The surface of endoribonuclease YbeY from Microbacteriaceae that this minibinder covers spans several strands, a helix and neighbouring loops. It combines aliphatic and aromatic side chains with scattered acidic ones. However plausible they look, all the structures and binding outcomes here are computed predictions, not measurements.

Target sequence: MIDINNESGVELDEQVVLRLVQHNLAALHVSPDAELAIVFVDEPAMEQLHVQWMDLPGPTDVMSFPMDELRPGSADLPTPPGLLGDIVVCPQVAITQAETAGHGLMDEVCLLTTHGLLHLLGYDHALPEEERAMFGLQRELLASFATAERRRRRA

Starting binder: SSIKNKEWMSLIQLMILLKRAKERNPGNKILEEIIELVKKLRRAKDNEEFDRVAEEIYKKIKEVDIDEEVKEELIYLLTEYVRLRKERNQ

Predicted complex (target, then binder):
Amino acid sequence: MIDINNESGVELDEQVVLRLVQHNLAALHVSPDAELAIVFVDEPAMEQLHVQWMDLPGPTDVMSFPMDELRPGSADLPTPPGLLGDIVVCPQVAITQAETAGHGLMDEVCLLTTHGLLHLLGYDHALPEEERAMFGLQRELLASFATAERRRRRA
Amino acid sequence: SSIKNKEWMSLIQLMILLKRAKERNPGNKILEEIIELVKKLRRAKDNEEFDRVAEEIYKKIKEVDIDEEVKEELIYLLTEYVRLRKERNQ
């Protein structure tokens, strides 16, 4: 079950977020019975979590809180059901980043949500090889989602 | 919504504190058990299961060999989560 909560005060297309996460979980061979929450928070709430977890001031764009520490599966051996954890996104930060990047807010939200999901599944970018793998996969997931969305709209 | 968000925040803050305590106390099996019980508490389907699991977590927090100020903060956050969950009428 994918639980989506928008406590940020910024209007978002939650159905796009839901379809994105379903698309990404399927591509990563994670059980459709896996549980996760996606929470959109305002800047004060994000700063509180950022200080508490990282001892860093100010809000950040996305944080992930893994629970069962599950990993991606394969077609032959899907990831079993479990509690993936929570992805926390701050849309106010995403607005600024989207403007800088020259794309829409929902494009940035999809990018950050995908980034957060990969962290829940144990991807990291502390080492250069890890960085290439994670961001390469992130790009592939976002591109394939964009293709699926174009096909959905034409159908 | 406001109550649901405060409930969620207290749970996440509880888990943050537990994970940081685990980092400072590597190999502590009671902390690992507490983390698993908090995941079970989050998923509890009815009030009887919820209360049973919450009481087990309180007991294990009191037993664990970690800094007392951390235990006090864990108890505070767990108590906030329990109160808010019950206020939401679940």

The binder's first helix lies across target V39, L49, W53 and F65, while its second meets M67, D68, L83 and D86. Each variant makes substitutions in the incumbent, the best binder so far, and is ranked against it.

The first variant combines S1V, M9R and I12R. Binder S1 grazes target E7, M9 rests on L49, and I12 lies against F65 and D86. The variant ranks far worse, and no reliable pose emerges. Two long, charged side chains probably suit this largely nonpolar patch poorly.

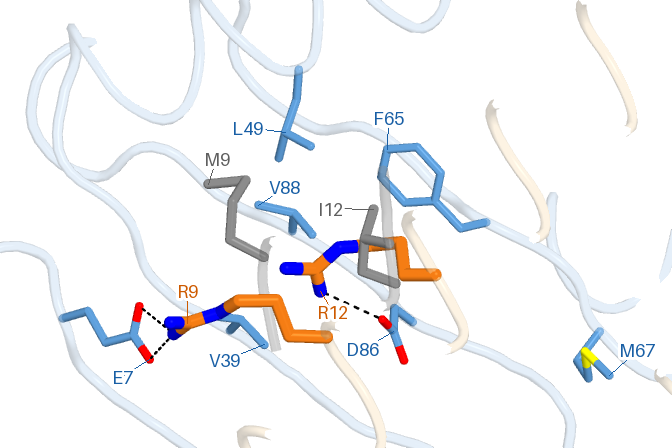
I12R and M9R near target L49, F65 and D86, with old side chains gray, new ones orange and target residues blue. In every panel, a dashed line is a polar contact in that particular model; only those that persist from model to model count as bonds in the text.

N5Y comes with R20K. Binder N5 touches target E7, while R20 lies on W53, hydrogen-bonds to the Q52 backbone and pairs with D55. This variant ranks better and becomes the incumbent. K20 preserves the arginine's contacts, and Y5 reaches target V39 and V41 as well as E7, although binder W8 leaves V41. Covering the valines with a ring is the likelier source of the gain.

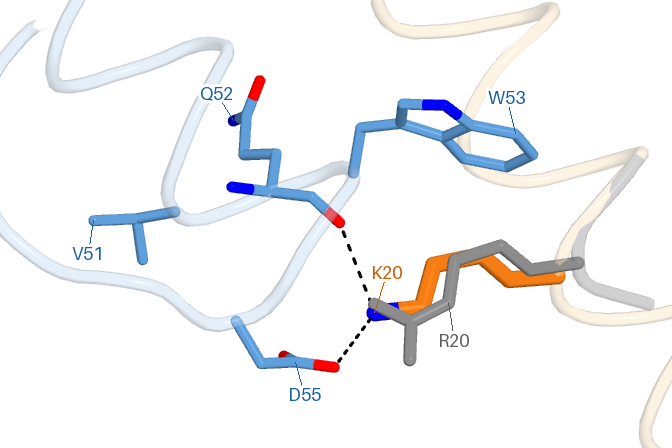
R20K beside target Q52, W53 and D55.

Next are K4R and L77V. Binder K4 forms a salt bridge with target D3, and L77 has no lasting target contact. The pair ranks worse. R4 keeps the bridge and V77 stays off the interface, but binder Q13 loses target Q52. The contacts do not reveal which substitution is responsible.

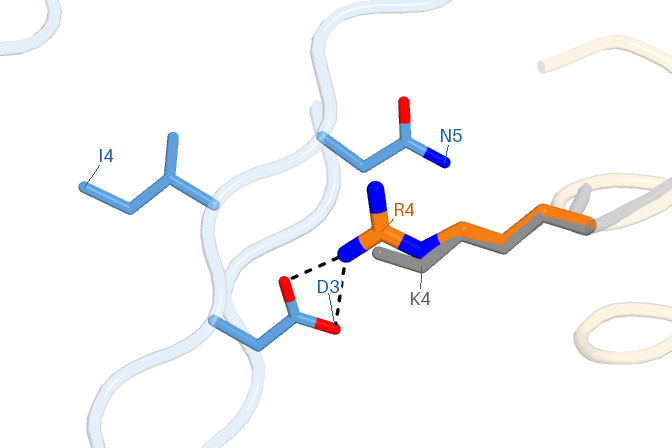
K4R near target D3, I4 and N5.

I12W, K20E and K39Q alter binder residues that touch, respectively, target F65 and D86; Q52, W53 and D55; and M67. Together they rank far worse. W12 reaches target W53 and F65 and hydrogen-bonds to D86, but E20 and Q39 hardly engage the target, and binder M9 leaves L49. Reversing the charge beside target D55 is a likely cost, and the bulky tryptophan may also shift the helix.

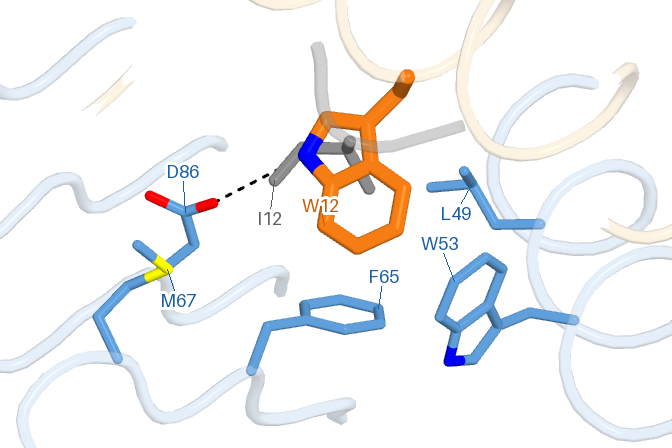
I12W among target L49, W53, F65, M67 and D86.

Another variant carries S1V, K19R and R42H. Binder S1 brushes target E7, K19 contacts W53 and the P66 backbone, and R42 rests on L83 while pairing with D86. It ranks worse. V1 makes no stable contact, and R19 reproduces the lysine's interactions. H42 retains L83 but not the salt bridge, a plausible penalty for a shorter, mostly neutral side chain.

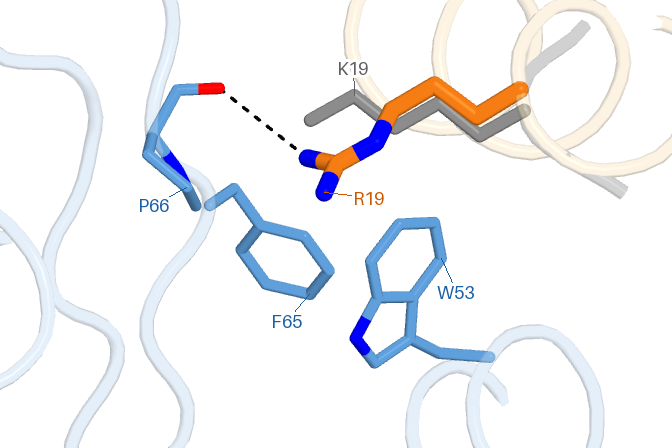
K19R beside target W53, F65 and P66.

I16T is paired with R43K. Binder I16 sits against target Q52, W53 and F65, and R43 pairs with D68. The result ranks far worse. K43 keeps its bridge and adds target L83, whereas T16 loses F65 and binder K20 comes off W53. Threonine is probably too small and polar for this aromatic patch.

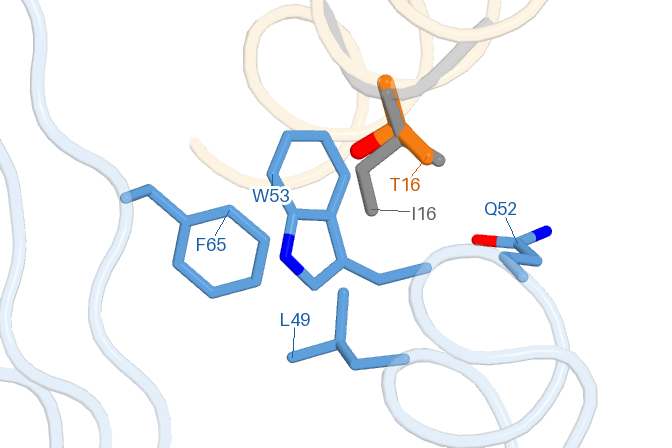
I16T among target L49, Q52, W53 and F65.

Y5F and Q13F introduce two phenylalanines. Binder Y5 covers target E7, V39 and V41, and Q13 hydrogen-bonds to Q52. The ranking is essentially unchanged, and the incumbent stays. F5 adds target A45 to the tyrosine's contacts, while F13 trades the hydrogen bond for packing against Q48, L49 and Q52. The tyrosine hydroxyl seems dispensable, unless the two effects cancel.

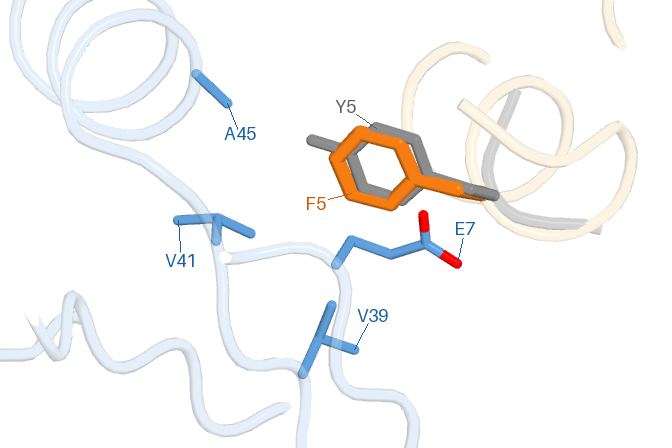
Y5F over target E7, V39, V41 and A45.

I16E, K19G and R42Y replace the binder's I16 on target Q52, W53 and F65, its K19 on W53 and P66, and its R42 on L83 and D86. This combination ranks far worse, with no dependable pose. A charge against aromatic rings, a helix-weakening glycine and the removal of a salt-bridge partner could each contribute.

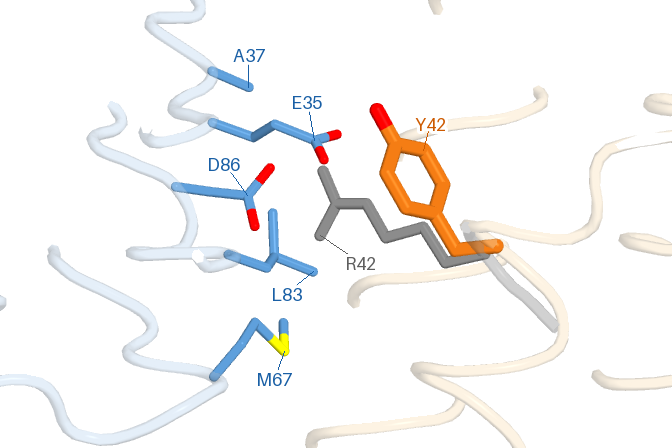
R42Y near target M67, L83 and D86, with the variant superimposed on the incumbent's pose.

K4R returns, now with W8T and D46E. Binder K4 pairs with target D3, W8 contacts V39 and V88 and hydrogen-bonds to D86, and D46 has no regular partner. The variant ranks better, so all three substitutions carry forward. R4 holds D3, T8 touches only V39, and E46 remains unengaged. Elsewhere, the binder's S1 backbone bonds to target N5, M9 gains V41, Q13 loses its hold on Q52, and K20 moves its backbone hydrogen bond from Q52 to W53. Removing the large indole may let the helix settle differently, though no substitution is tested alone.

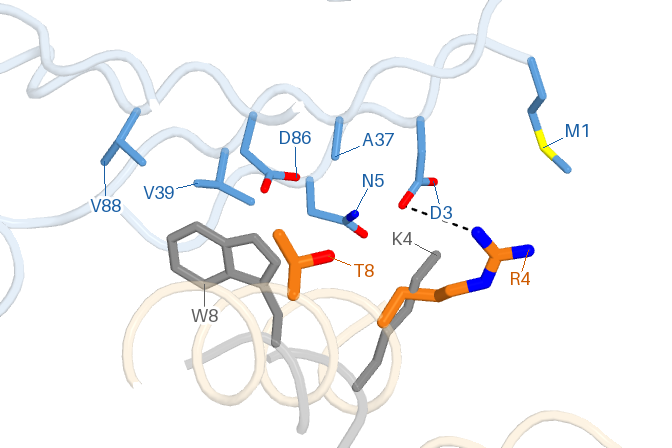
W8T and K4R near target D3, N5, V39, D86 and V88.

K39W and R43I change the second helix, where binder K39 contacts target M67 and its backbone, and R43 meets D68 and L83. They rank far worse. W39 moves to target L83 and G85, and I43 merely skims E35. Nonpolar side chains apparently cannot make up for the lost hydrogen bond and salt bridge on this acidic loop.

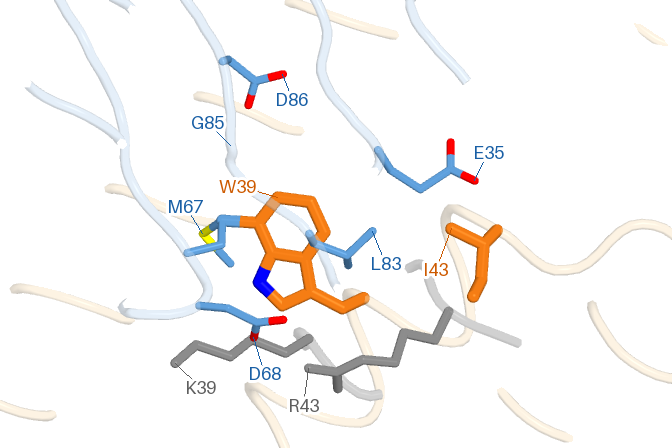
K39W and R43I near target E35, M67, D68, L83 and G85.

With R4Y and I12S, the affected contacts are binder R4's bridge to target D3 and I12's packing against F65 and D86. The variant ranks far worse and cannot be placed with confidence. Tyrosine lacks the charge for D3, and serine probably leaves a gap beside F65.

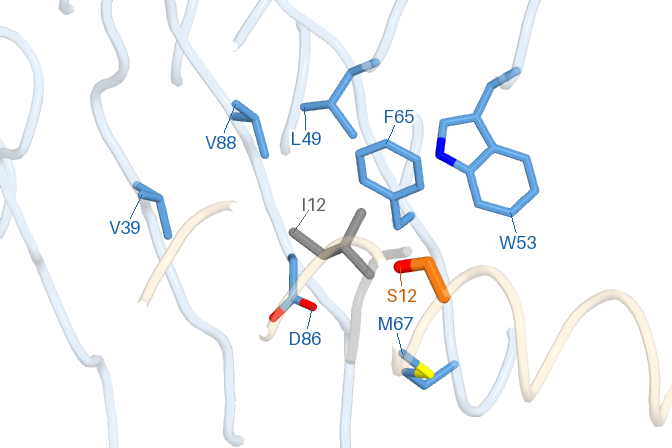
I12S near target V39, L49, F65 and D86.

I16Y accompanies K20R. Binder I16 touches target Q52, W53 and F65, while K20 engages W53 and D55. These substitutions rank far worse. Y16 retains only W53, and R20 has no persistent contact. Since arginine reached D55 in the starting binder, the likelier problem is the large tyrosine displacing this end of the helix.

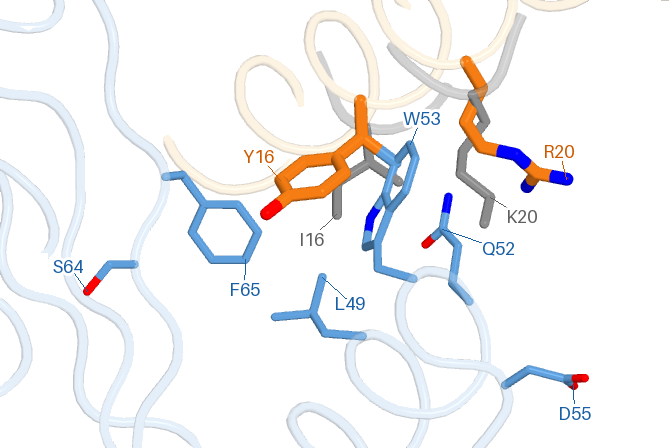
I16Y and K20R near target Q52, W53, D55 and F65.

I12L, R42Q and R43Y come together. Binder I12 lies on target F65 and D86, while R42 and R43 both touch L83 and pair with D86 and D68, respectively. The trio ranks far worse. L12 contacts target L49 and F65, both Q42 and Y43 keep L83, and Y43 bonds to its backbone. Both salt bridges disappear, which may matter more than the conservative leucine.

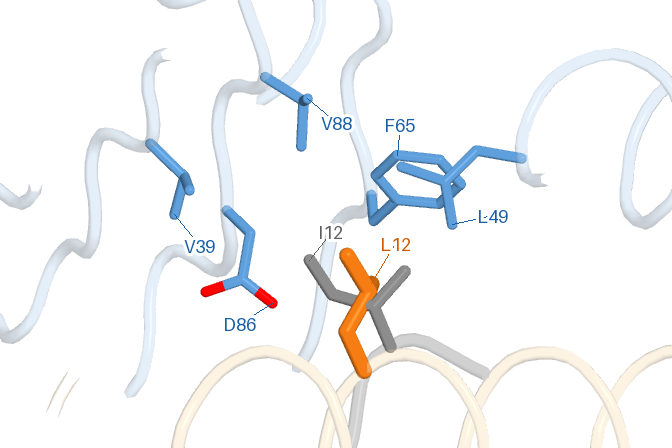
I12L among target V39, L49, F65, D86 and V88.

Q13L, I16L and E23S follow. Binder Q13 only skims target Q48, L49 and Q52, I16 meets Q52, W53 and F65, and E23 grazes W53. This variant ranks worse. L13 gains target L49, L16 keeps both aromatic partners but loses Q52, S23 makes no lasting contact, and binder M9 leaves V41. Leucine's different branching may fit less well at position 16, though the contacts do not settle it.

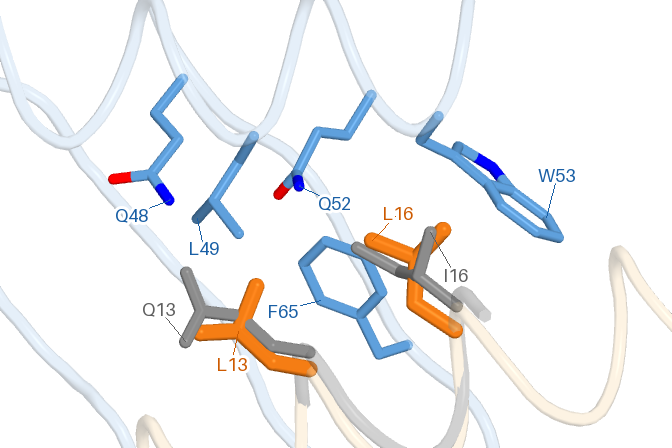
I16L and Q13L near target Q48, L49, Q52, W53 and F65.

Y5D is combined with K20F. Binder Y5 covers target N5, E7, V39 and V41, and K20 engages W53 and D55. The pair ranks far worse, without a trustworthy pose. Aspartate would put a negative charge near E7 and uncover the valines, while phenylalanine cannot pair with D55.

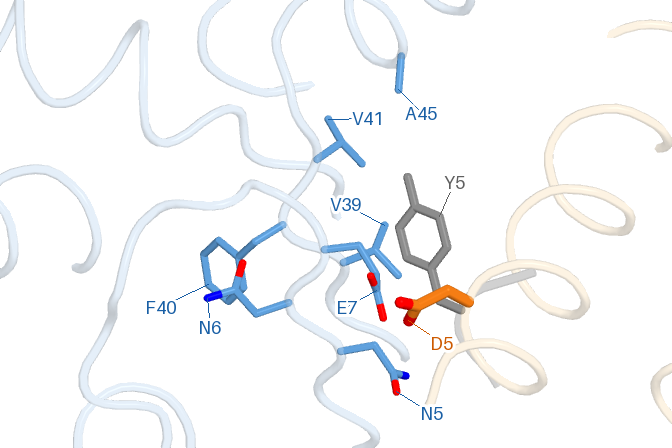
Y5D near target N5, E7, V39 and V41, with the variant overlaid on the incumbent's pose.

The best design carries K4R, N5Y, W8T, R20K and D46E. It ranks far better than the starting binder, and its interface is predicted with confidence.

Final binder: SSIRYKETMSLIQLMILLKKAKERNPGNKILEEIIELVKKLRRAKENEEFDRVAEEIYKKIKEVDIDEEVKEELIYLLTEYVRLRKERNQ

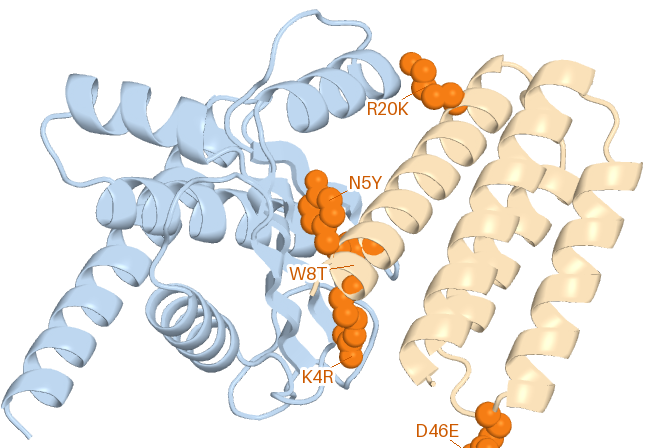
The final complex, with the target pale blue, the binder pale orange and side chains that differ from the start as orange spheres.

Because the substitutions were always grouped, preferences at single positions remain inferences. The predictions favor a nonpolar centre on the binder's first helix: an aromatic ring at position 5 over target V39 and V41, methionine at 9 against L49, and isoleucines at 12 and 16 against F65, with the latter also meeting W53. Position 8 can be as small as threonine. Around this centre, they favor basic residues at binder positions 4, 20, 42 and 43, facing target D3, D55, D86 and D68, respectively, and lysines at 19 and 39 to reach the backbone of target P66 and M67. They weigh against charged, small polar or bulky aromatic side chains at binder positions 12 and 16, and against neutralizing or reversing the surrounding positive charges.